Side-chain requirements for a nanobody against a PucR helix-turn-helix domain

A methionine in a helix near the C-terminus offers a binder both a flexible hydrophobic side chain and a backbone open to hydrogen bonding. It belongs to the target, a PucR C-terminal helix-turn-helix domain-containing protein from Arthrobacter. The binder is a 119-residue nanobody.

Target sequence: MDGRDDIAGILAHDAEQQTDYLVTLRSYLATSGSTSAMAAGLHVHNNTVRYRLACLGKDFCIDLVDPQTRLWLWLRITTMDLAPKATAGLVIH

Starting nanobody: EVQLVESGGGVVQPGGSLRLSCAASGSTLNIVAMAWYRQAPGKQRELVALIANNGRTVSADSVKGRFTISRVNAKDTVYLQMNSLRPEDTALYYCYMMKLTLWERQRYWGQGTLVTVSS

Here is the predicted structure of the unmutated complex.
Amino acid sequence: MDGRDDIAGILAHDAEQQTDYLVTLRSYLATSGSTSAMAAGLHVHNNTVRYRLACLGKDFCIDLVDPQTRLWLWLRITTMDLAPKATAGLVIH
Amino acid sequence: EVQLVESGGGVVQPGGSLRLSCAASGSTLNIVAMAWYRQAPGKQRELVALIANNGRTVSADSVKGRFTISRVNAKDTVYLQMNSLRPEDTALYYCYMMKLTLWERQRYWGQGTLVTVSS
Repeated sequence: MDGRDDIAGILAHDAEQQTDYLVTLRSYLATSGSTSAMAAGLHVHNNTVRYRLACLGKDFCIDLVDPQTRLWLWLRITTMDLAPKATAGLVIH
Repeated sequence: EVQLVESGGGVVQPGGSLRLSCAASGSTLNIVAMAWYRQAPGKQRELVALIANNGRTVSADSVKGRFTISRVNAKDTVYLQMNSLRPEDTALYYCYMMKLTLWERQRYWGQGTLVTVSS
């Protein structure tokens, strides 16, 4: 897994197990780690957010509190959202 | 709003090849992955192969080296090239698309295309 795209692994896990890890990671990064904002936007309890973040960090070996890890993950998720199709038109979020 | 239409299924002898295709219509915004799943009679639906929008792929161990997922026209069409087919590959094959917004994962399924591997 060293040097591998962890995002592709999370996508495969979400597809295989029908989980919500990628959306959880994306919202964590976009809200700068605000669990209350995540809970409101995801329509879940704060404890559910904390549980999902703990599982995400453990299952994919991601240090979510490390600022460089967060920056790198955000760039990769943002790049995935703006993949080749997006360069042909506007990306609206 | 998105529709997925699979094609390319059929009957093939063991050792043969088939190519499945999936055409997506509707909005292509926020697509993060497309994939193929299959479901054999009496079994659970399982992931066969996935391609992320950045081109990286993941495949099930049972098809590794035999099946290849690919994409053309920037996520509008995905293919599953199936080589060295075995009777245990007999299943209904579904196209799948995942979109991701800030708060929501959206999932889309095709209707399935039947692959039968038999003498």

All structures and outcomes here come from computational prediction, and none has been confirmed by experiment. Numbering runs sequentially along each chain and follows no antibody scheme.

At the start, the binder's CDR1 and CDR2 meet target D5, L11, A12 and M80, and its framework lies against target A15 and E16. CDR3 runs along the target from D14 to T31 and reaches G41 and L42. Each candidate is made from, and compared with, the working design, meaning the best so far.

1. With T57->S applied, binding to the target is predicted to be reduced. Binder T57 in CDR2 has no steady target contact, yet the serine variant cannot be placed reliably on the target. The contacts do not explain the loss, and threonine stays.

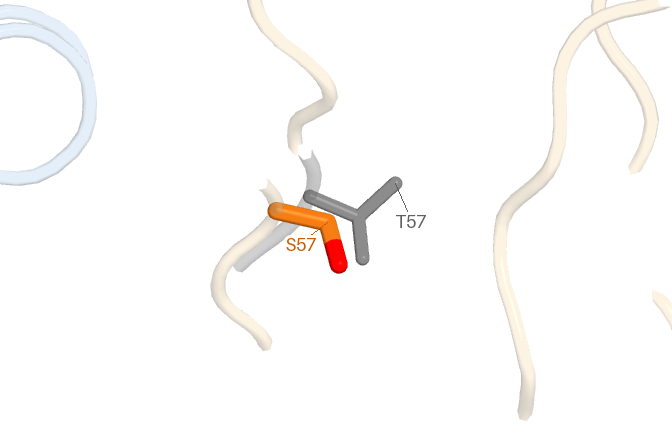
T57->S, with the old side chain in gray and the new in orange; target residues, blue in other close-ups, are too distant to be drawn. In every panel, a dashed line is a polar contact in that particular model; the text counts only contacts that most of the models share.

2. R56->A leaves the modelled hold on the target about as it was. The CDR2 arginine lies against target D5 and forms a salt bridge with it, whereas alanine only grazes target A8. The charge pair apparently adds little, but with no gain the swap is not kept.

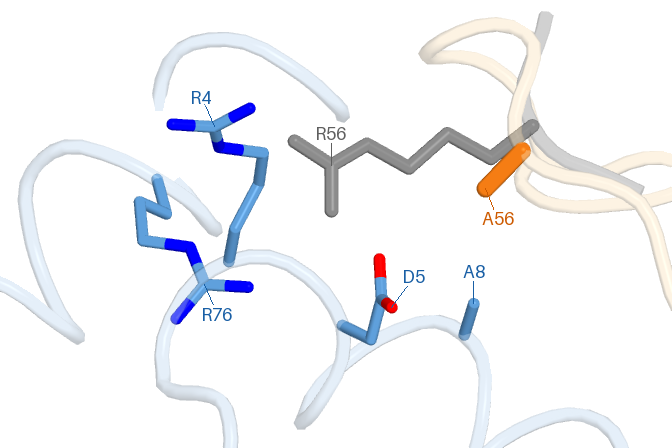
R56->A beside target R4, D5, A8 and R76.

3. A33->I weakens predicted binding. Binder A33 in CDR1 rests on target L11, and with isoleucine no dependable binding mode emerges. A branched side chain may need more room than this spot offers, so alanine remains.

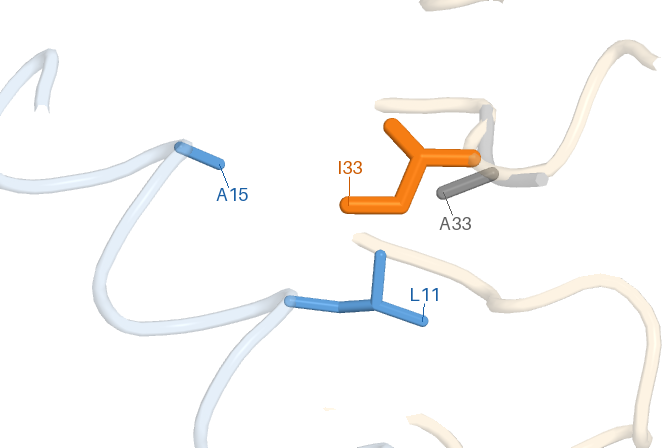
A33->I with target L11 and A15.

4. I'd call L50->F a loss for predicted binding. Binder L50 in CDR2 also sits against target L11, and phenylalanine leaves the arrangement of the complex uncertain. The rigid ring probably fits less well than leucine, which is retained.

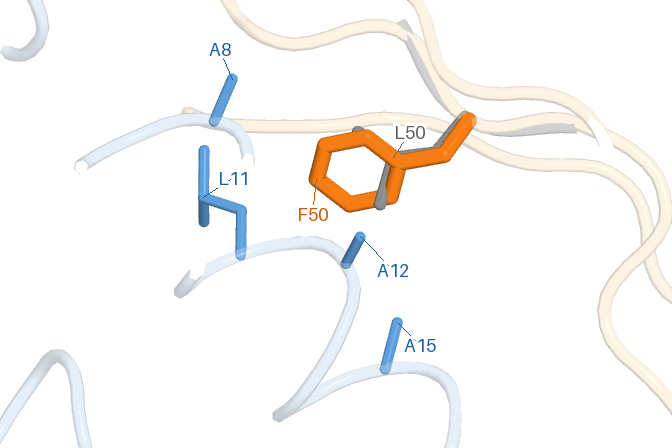
L50->F, laid onto the earlier design's pose, near target A8, L11, A12 and A15.

5. With L102->V/R105->Q applied, binding is predicted to be greatly enhanced. In CDR3, V102 keeps the leucine's contacts with target S27 and A30, though not R26. Binder R105 pairs with target D20 and hydrogen-bonds to the T19 backbone; glutamine instead bonds to target D14 and the V23 backbone while lying against V23. The nanobody shifts, its R107 takes over target T19 and D20, and its L100 reaches target I77. The gain may come from adding hydrogen bonds while preserving a salt bridge, although this candidate cannot separate the swaps. Both enter the working design.

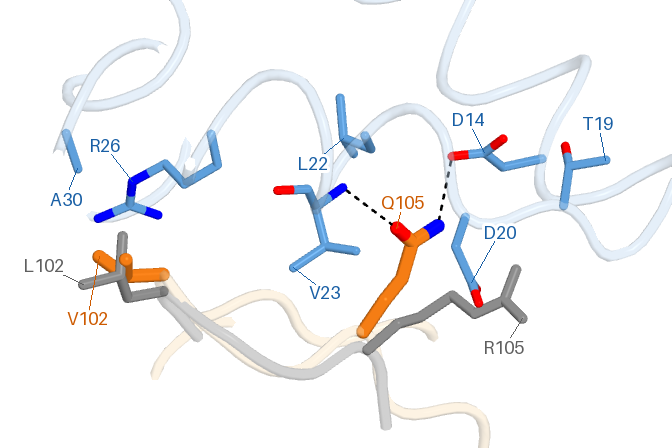
L102->V/R105->Q among target D14, T19, D20, V23, R26 and A30.

6. Y96->F makes the computed hold on the target tighter. At the base of CDR3, tyrosine only brushes target A15, and phenylalanine has no lasting contact. The gains appear elsewhere: binder Q105 meets target D20, while binder R107 lies against target Q18 and bonds to the D14 backbone. Removing the hydroxyl may let the loop settle better. The swap is carried forward.

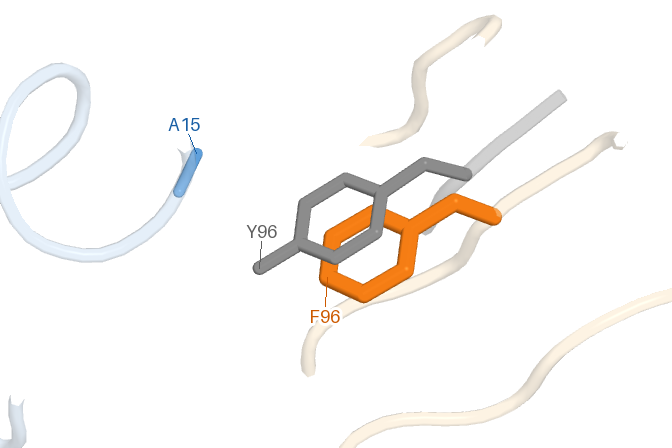
Y96->F next to target A15.

7. E104->I is predicted to weaken binding. Either side chain at this CDR3 position scarcely reaches target V23, so isoleucine probably buries little of its hydrophobic surface. Binder Q105 loses target D20 and binder Y37 gains target A15, small changes that do not clearly explain the result. Glutamate stays.

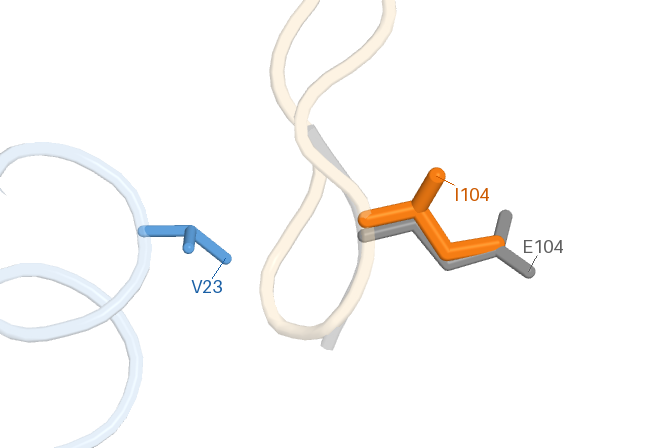
E104->I next to target V23.

8. I'd count N53->Y/R107->L as a heavy loss for modelled binding. In CDR2, tyrosine gives up the asparagine's hydrogen bond to the target M80 backbone. In CDR3, leucine merely skims target D14 and A15, forfeiting the arginine's salt bridge to D20 and its hydrogen bonds to Q18 and the D14 and T19 backbones. The nanobody also shifts. Lost polar pairing is a plausible cause, but neither swap is isolated, and both are dropped.

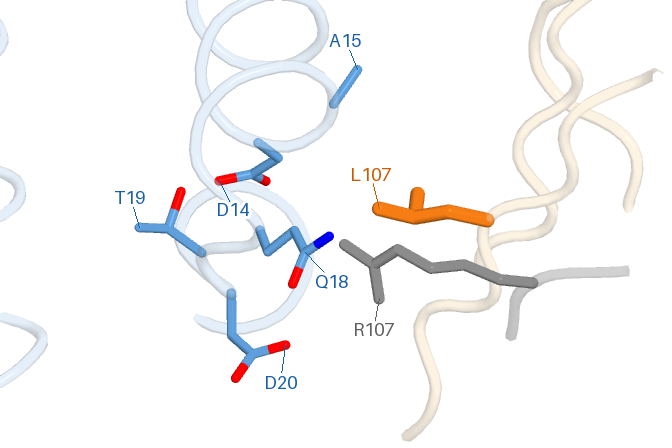
R107->L with target D14, A15, Q18, T19 and D20.

9. With L100->I applied, binding is expected to fall sharply. Binder L100 in CDR3 nestles against target L22, V23 and I77, while isoleucine reaches only L22 and V23. New contacts from binder Y37 to target A15 and binder N73 to target K85 do not compensate. Branching closer to the backbone probably suits this hydrophobic patch poorly, and leucine is kept.

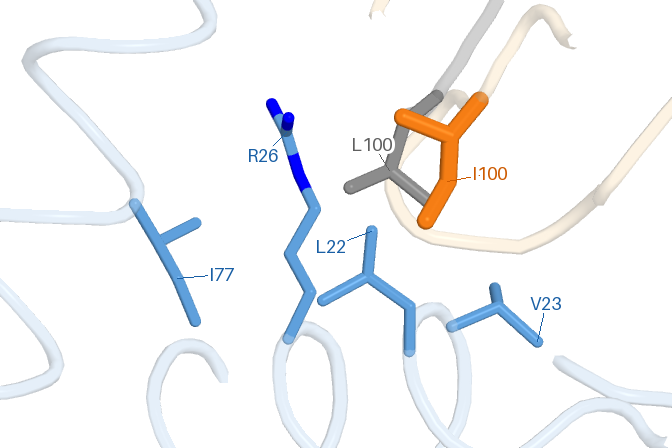
L100->I against target L22, V23, R26 and I77.

10. A33->H leaves the predicted hold far looser than in the working design. Alanine's contact with target L11 gives way to a complex with no trustworthy geometry. As with isoleucine, the likely difficulty is bulk, here with added polarity beside a hydrophobic residue. The swap is discarded.

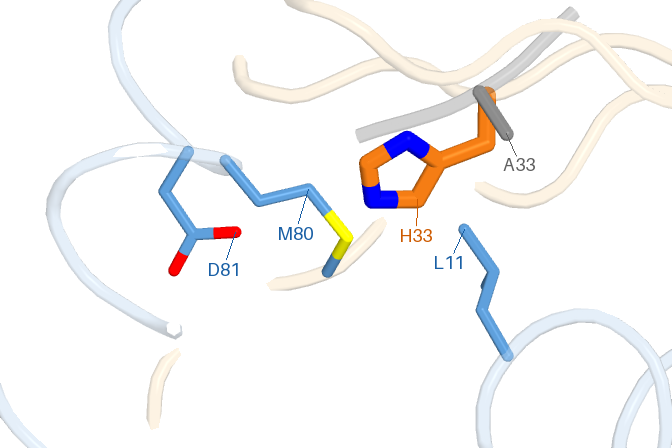
A33->H near target L11, M80 and D81.

11. N53->D/L100->I greatly weakens computed binding. Binder D53 trades the hydrogen bond to the target M80 backbone for packing against M80 and a salt bridge with target R76. Binder I100 again misses target I77, and binder R107 stops packing against target Q18. Because L100->I alone is already very costly, the aspartate's own effect remains unknown. Neither is kept.

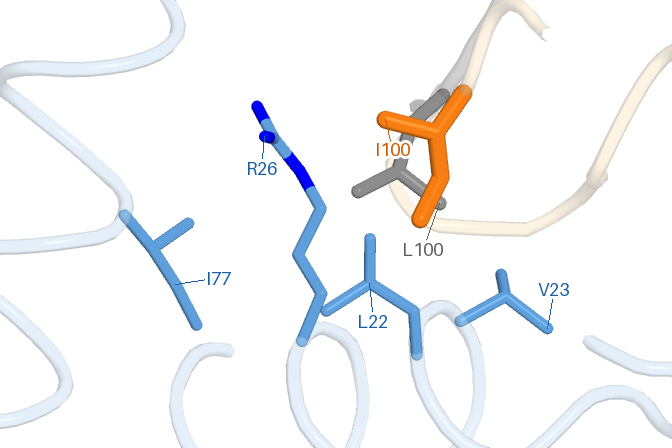
L100->I with target L22, V23, R26 and I77.

12. I'd call V32->F/A33->P a major setback for predicted binding. These CDR1 positions touch target M80 and L11 respectively, and the double variant finds no reliable placement. The ring may crowd the methionine, or proline may distort the loop; the two effects cannot be told apart. The working design stands.

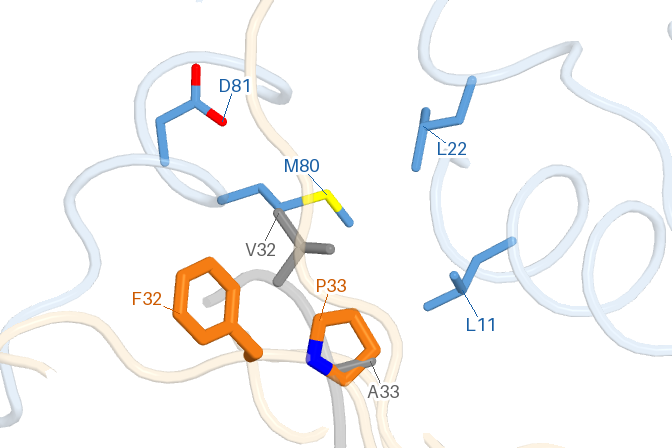
V32->F/A33->P beside target L11, L22, M80 and D81.

13. With A52->F applied, predicted binding is enhanced. Alanine in CDR2 hardly reaches target L11 and M80, whereas the ring lies against target I7, A8 and M80, apparently filling vacant hydrophobic space. As the nanobody shifts, its Y37 moves a hydrogen bond from the target A15 backbone to E16, and its F96 meets target A15. Binder A33 and L47 lose their contacts with target L11 and E16. The swap joins the working design.

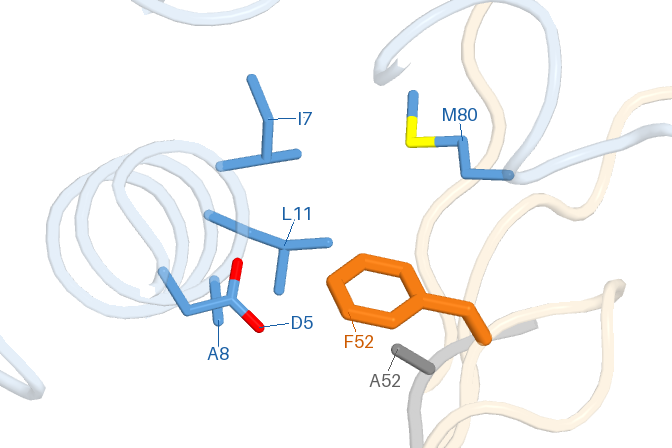
A52->F among target D5, I7, A8, L11 and M80.

14. F52->S loosens the modelled hold on the target. Serine makes no steady contact where the ring covers target I7, A8 and M80. Binder A33 regains target L11, but binder N54 no longer packs against target M80. This supports the inference that position 52 benefits from a large nonpolar side chain, and phenylalanine stays.

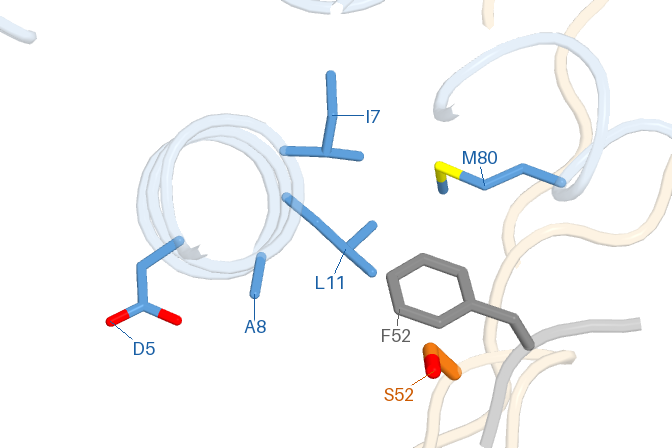
F52->S among target D5, I7, A8, L11 and M80.

15. Q105->V is predicted to weaken binding severely. Binder Q105 lies against target D14 and V23, hydrogen-bonding to the first and to the backbone of the second. The valine variant has no convincing docked position, plausibly because its short nonpolar side chain can supply neither bond. It is set aside.

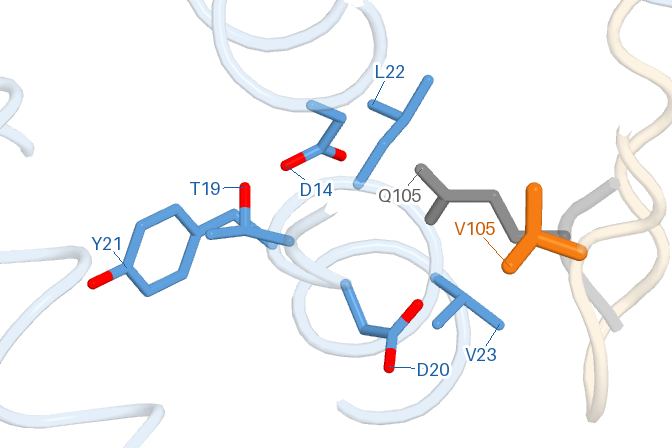
Q105->V with target D14, T19, D20 and V23.

16. I'd rate Q105->R a large loss for computed binding. Restoring the original arginine replaces the bonds to target D14 and V23 with an uncertain complex. Arginine does dock in the starting design, so context seems to matter: binder R107 now occupies target D20, perhaps leaving a second long cation without a place. Glutamine is retained.

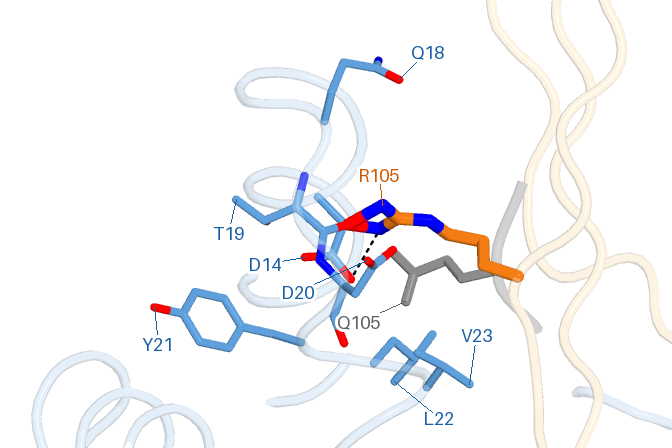
Q105->R with target D14, Q18, T19, D20 and V23.

17. With V32->L/F96->P applied, binding is expected to be much reduced. Binder V32 touches target M80 and binder F96 touches target A15, but the variant cannot be positioned with confidence. Leucine may be too long, or proline may disturb the strand leading into CDR3. Neither swap is tested alone, and neither is adopted.

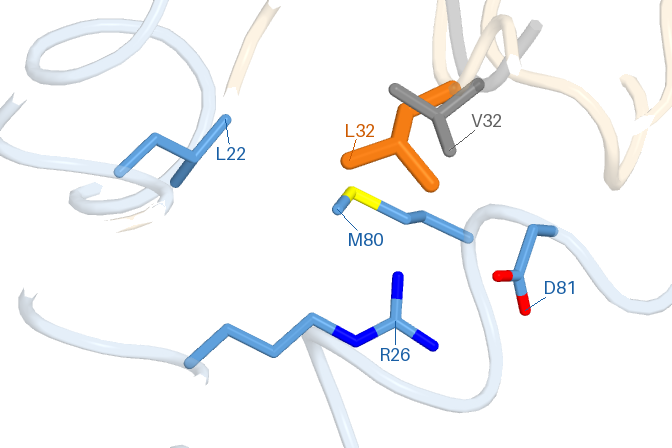
V32->L, laid onto the earlier design's pose, near target L22, R26, M80 and D81.

18. F96->Y/Q105->K leaves the predicted hold much looser. No dependable complex replaces the contacts of binder F96 with target A15 and binder Q105 with target D14 and V23. Tyrosine undoes an earlier gain and lysine may share arginine's difficulty, so either could contribute. Both are rejected.

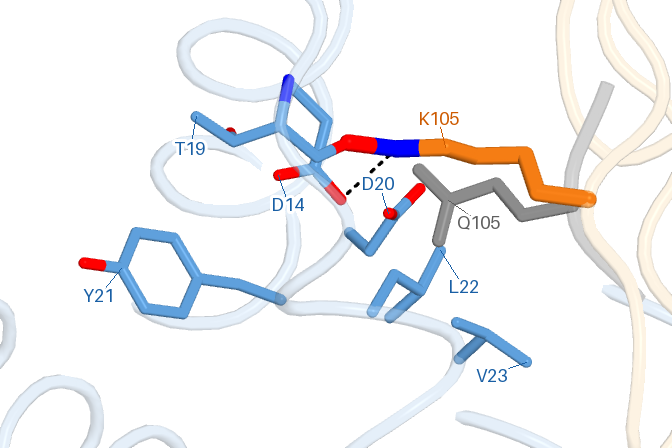
Q105->K with target D14, T19, D20 and V23.

The best design overall is candidate 13, which carries A52->F/Y96->F/L102->V/R105->Q. Its interface is modelled with confidence, and its predicted binding is far stronger than that of the starting nanobody.

Final sequence: EVQLVESGGGVVQPGGSLRLSCAASGSTLNIVAMAWYRQAPGKQRELVALIFNNGRTVSADSVKGRFTISRVNAKDTVYLQMNSLRPEDTALYYCFMMKLTVWEQQRYWGQGTLVTVSS

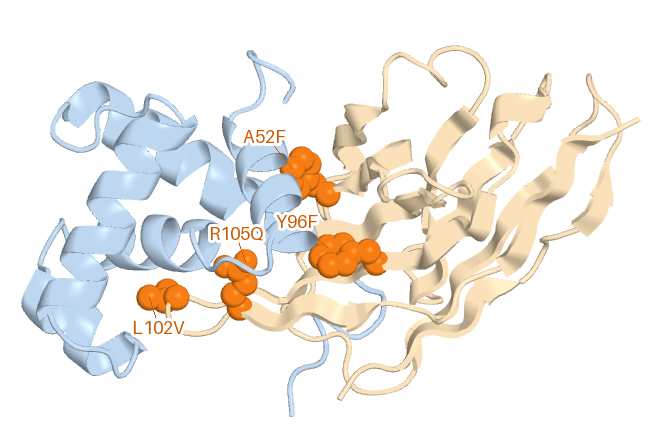
The whole final complex, with the target in pale blue, the binder in pale orange and the side chains that differ from the start as orange spheres.

The predictions favor a binder that covers two hydrophobic patches and satisfies the polar stretch between them. Around target I7, A8, L11 and M80, they favor a large nonpolar ring at binder position 52, supported by V32, L50 and M98, with binder N53 and N54 bonding to the target backbone near M80. At target L22, V23 and R26, they favor leucine over isoleucine at binder position 100. Nearby, binder V102 and W103 cover target S27, A30, T31, G41 and L42, though neither position is tested alone.

In the polar stretch, the preferred arrangement is a neutral glutamine at binder position 105 for target D14 and the V23 backbone, alongside binder R107 for target Q18, T19 and D20. Phenylalanine is favored over tyrosine at binder position 96. On the binder, the predictions argue against added bulk at 33, phenylalanine at 50, small residues at 52, serine at 57, isoleucine at 100 or 104, and valine or a positive charge at 105. Prolines at 33 and 96 and leucine at 107 also warrant caution, although each appears only in a paired swap.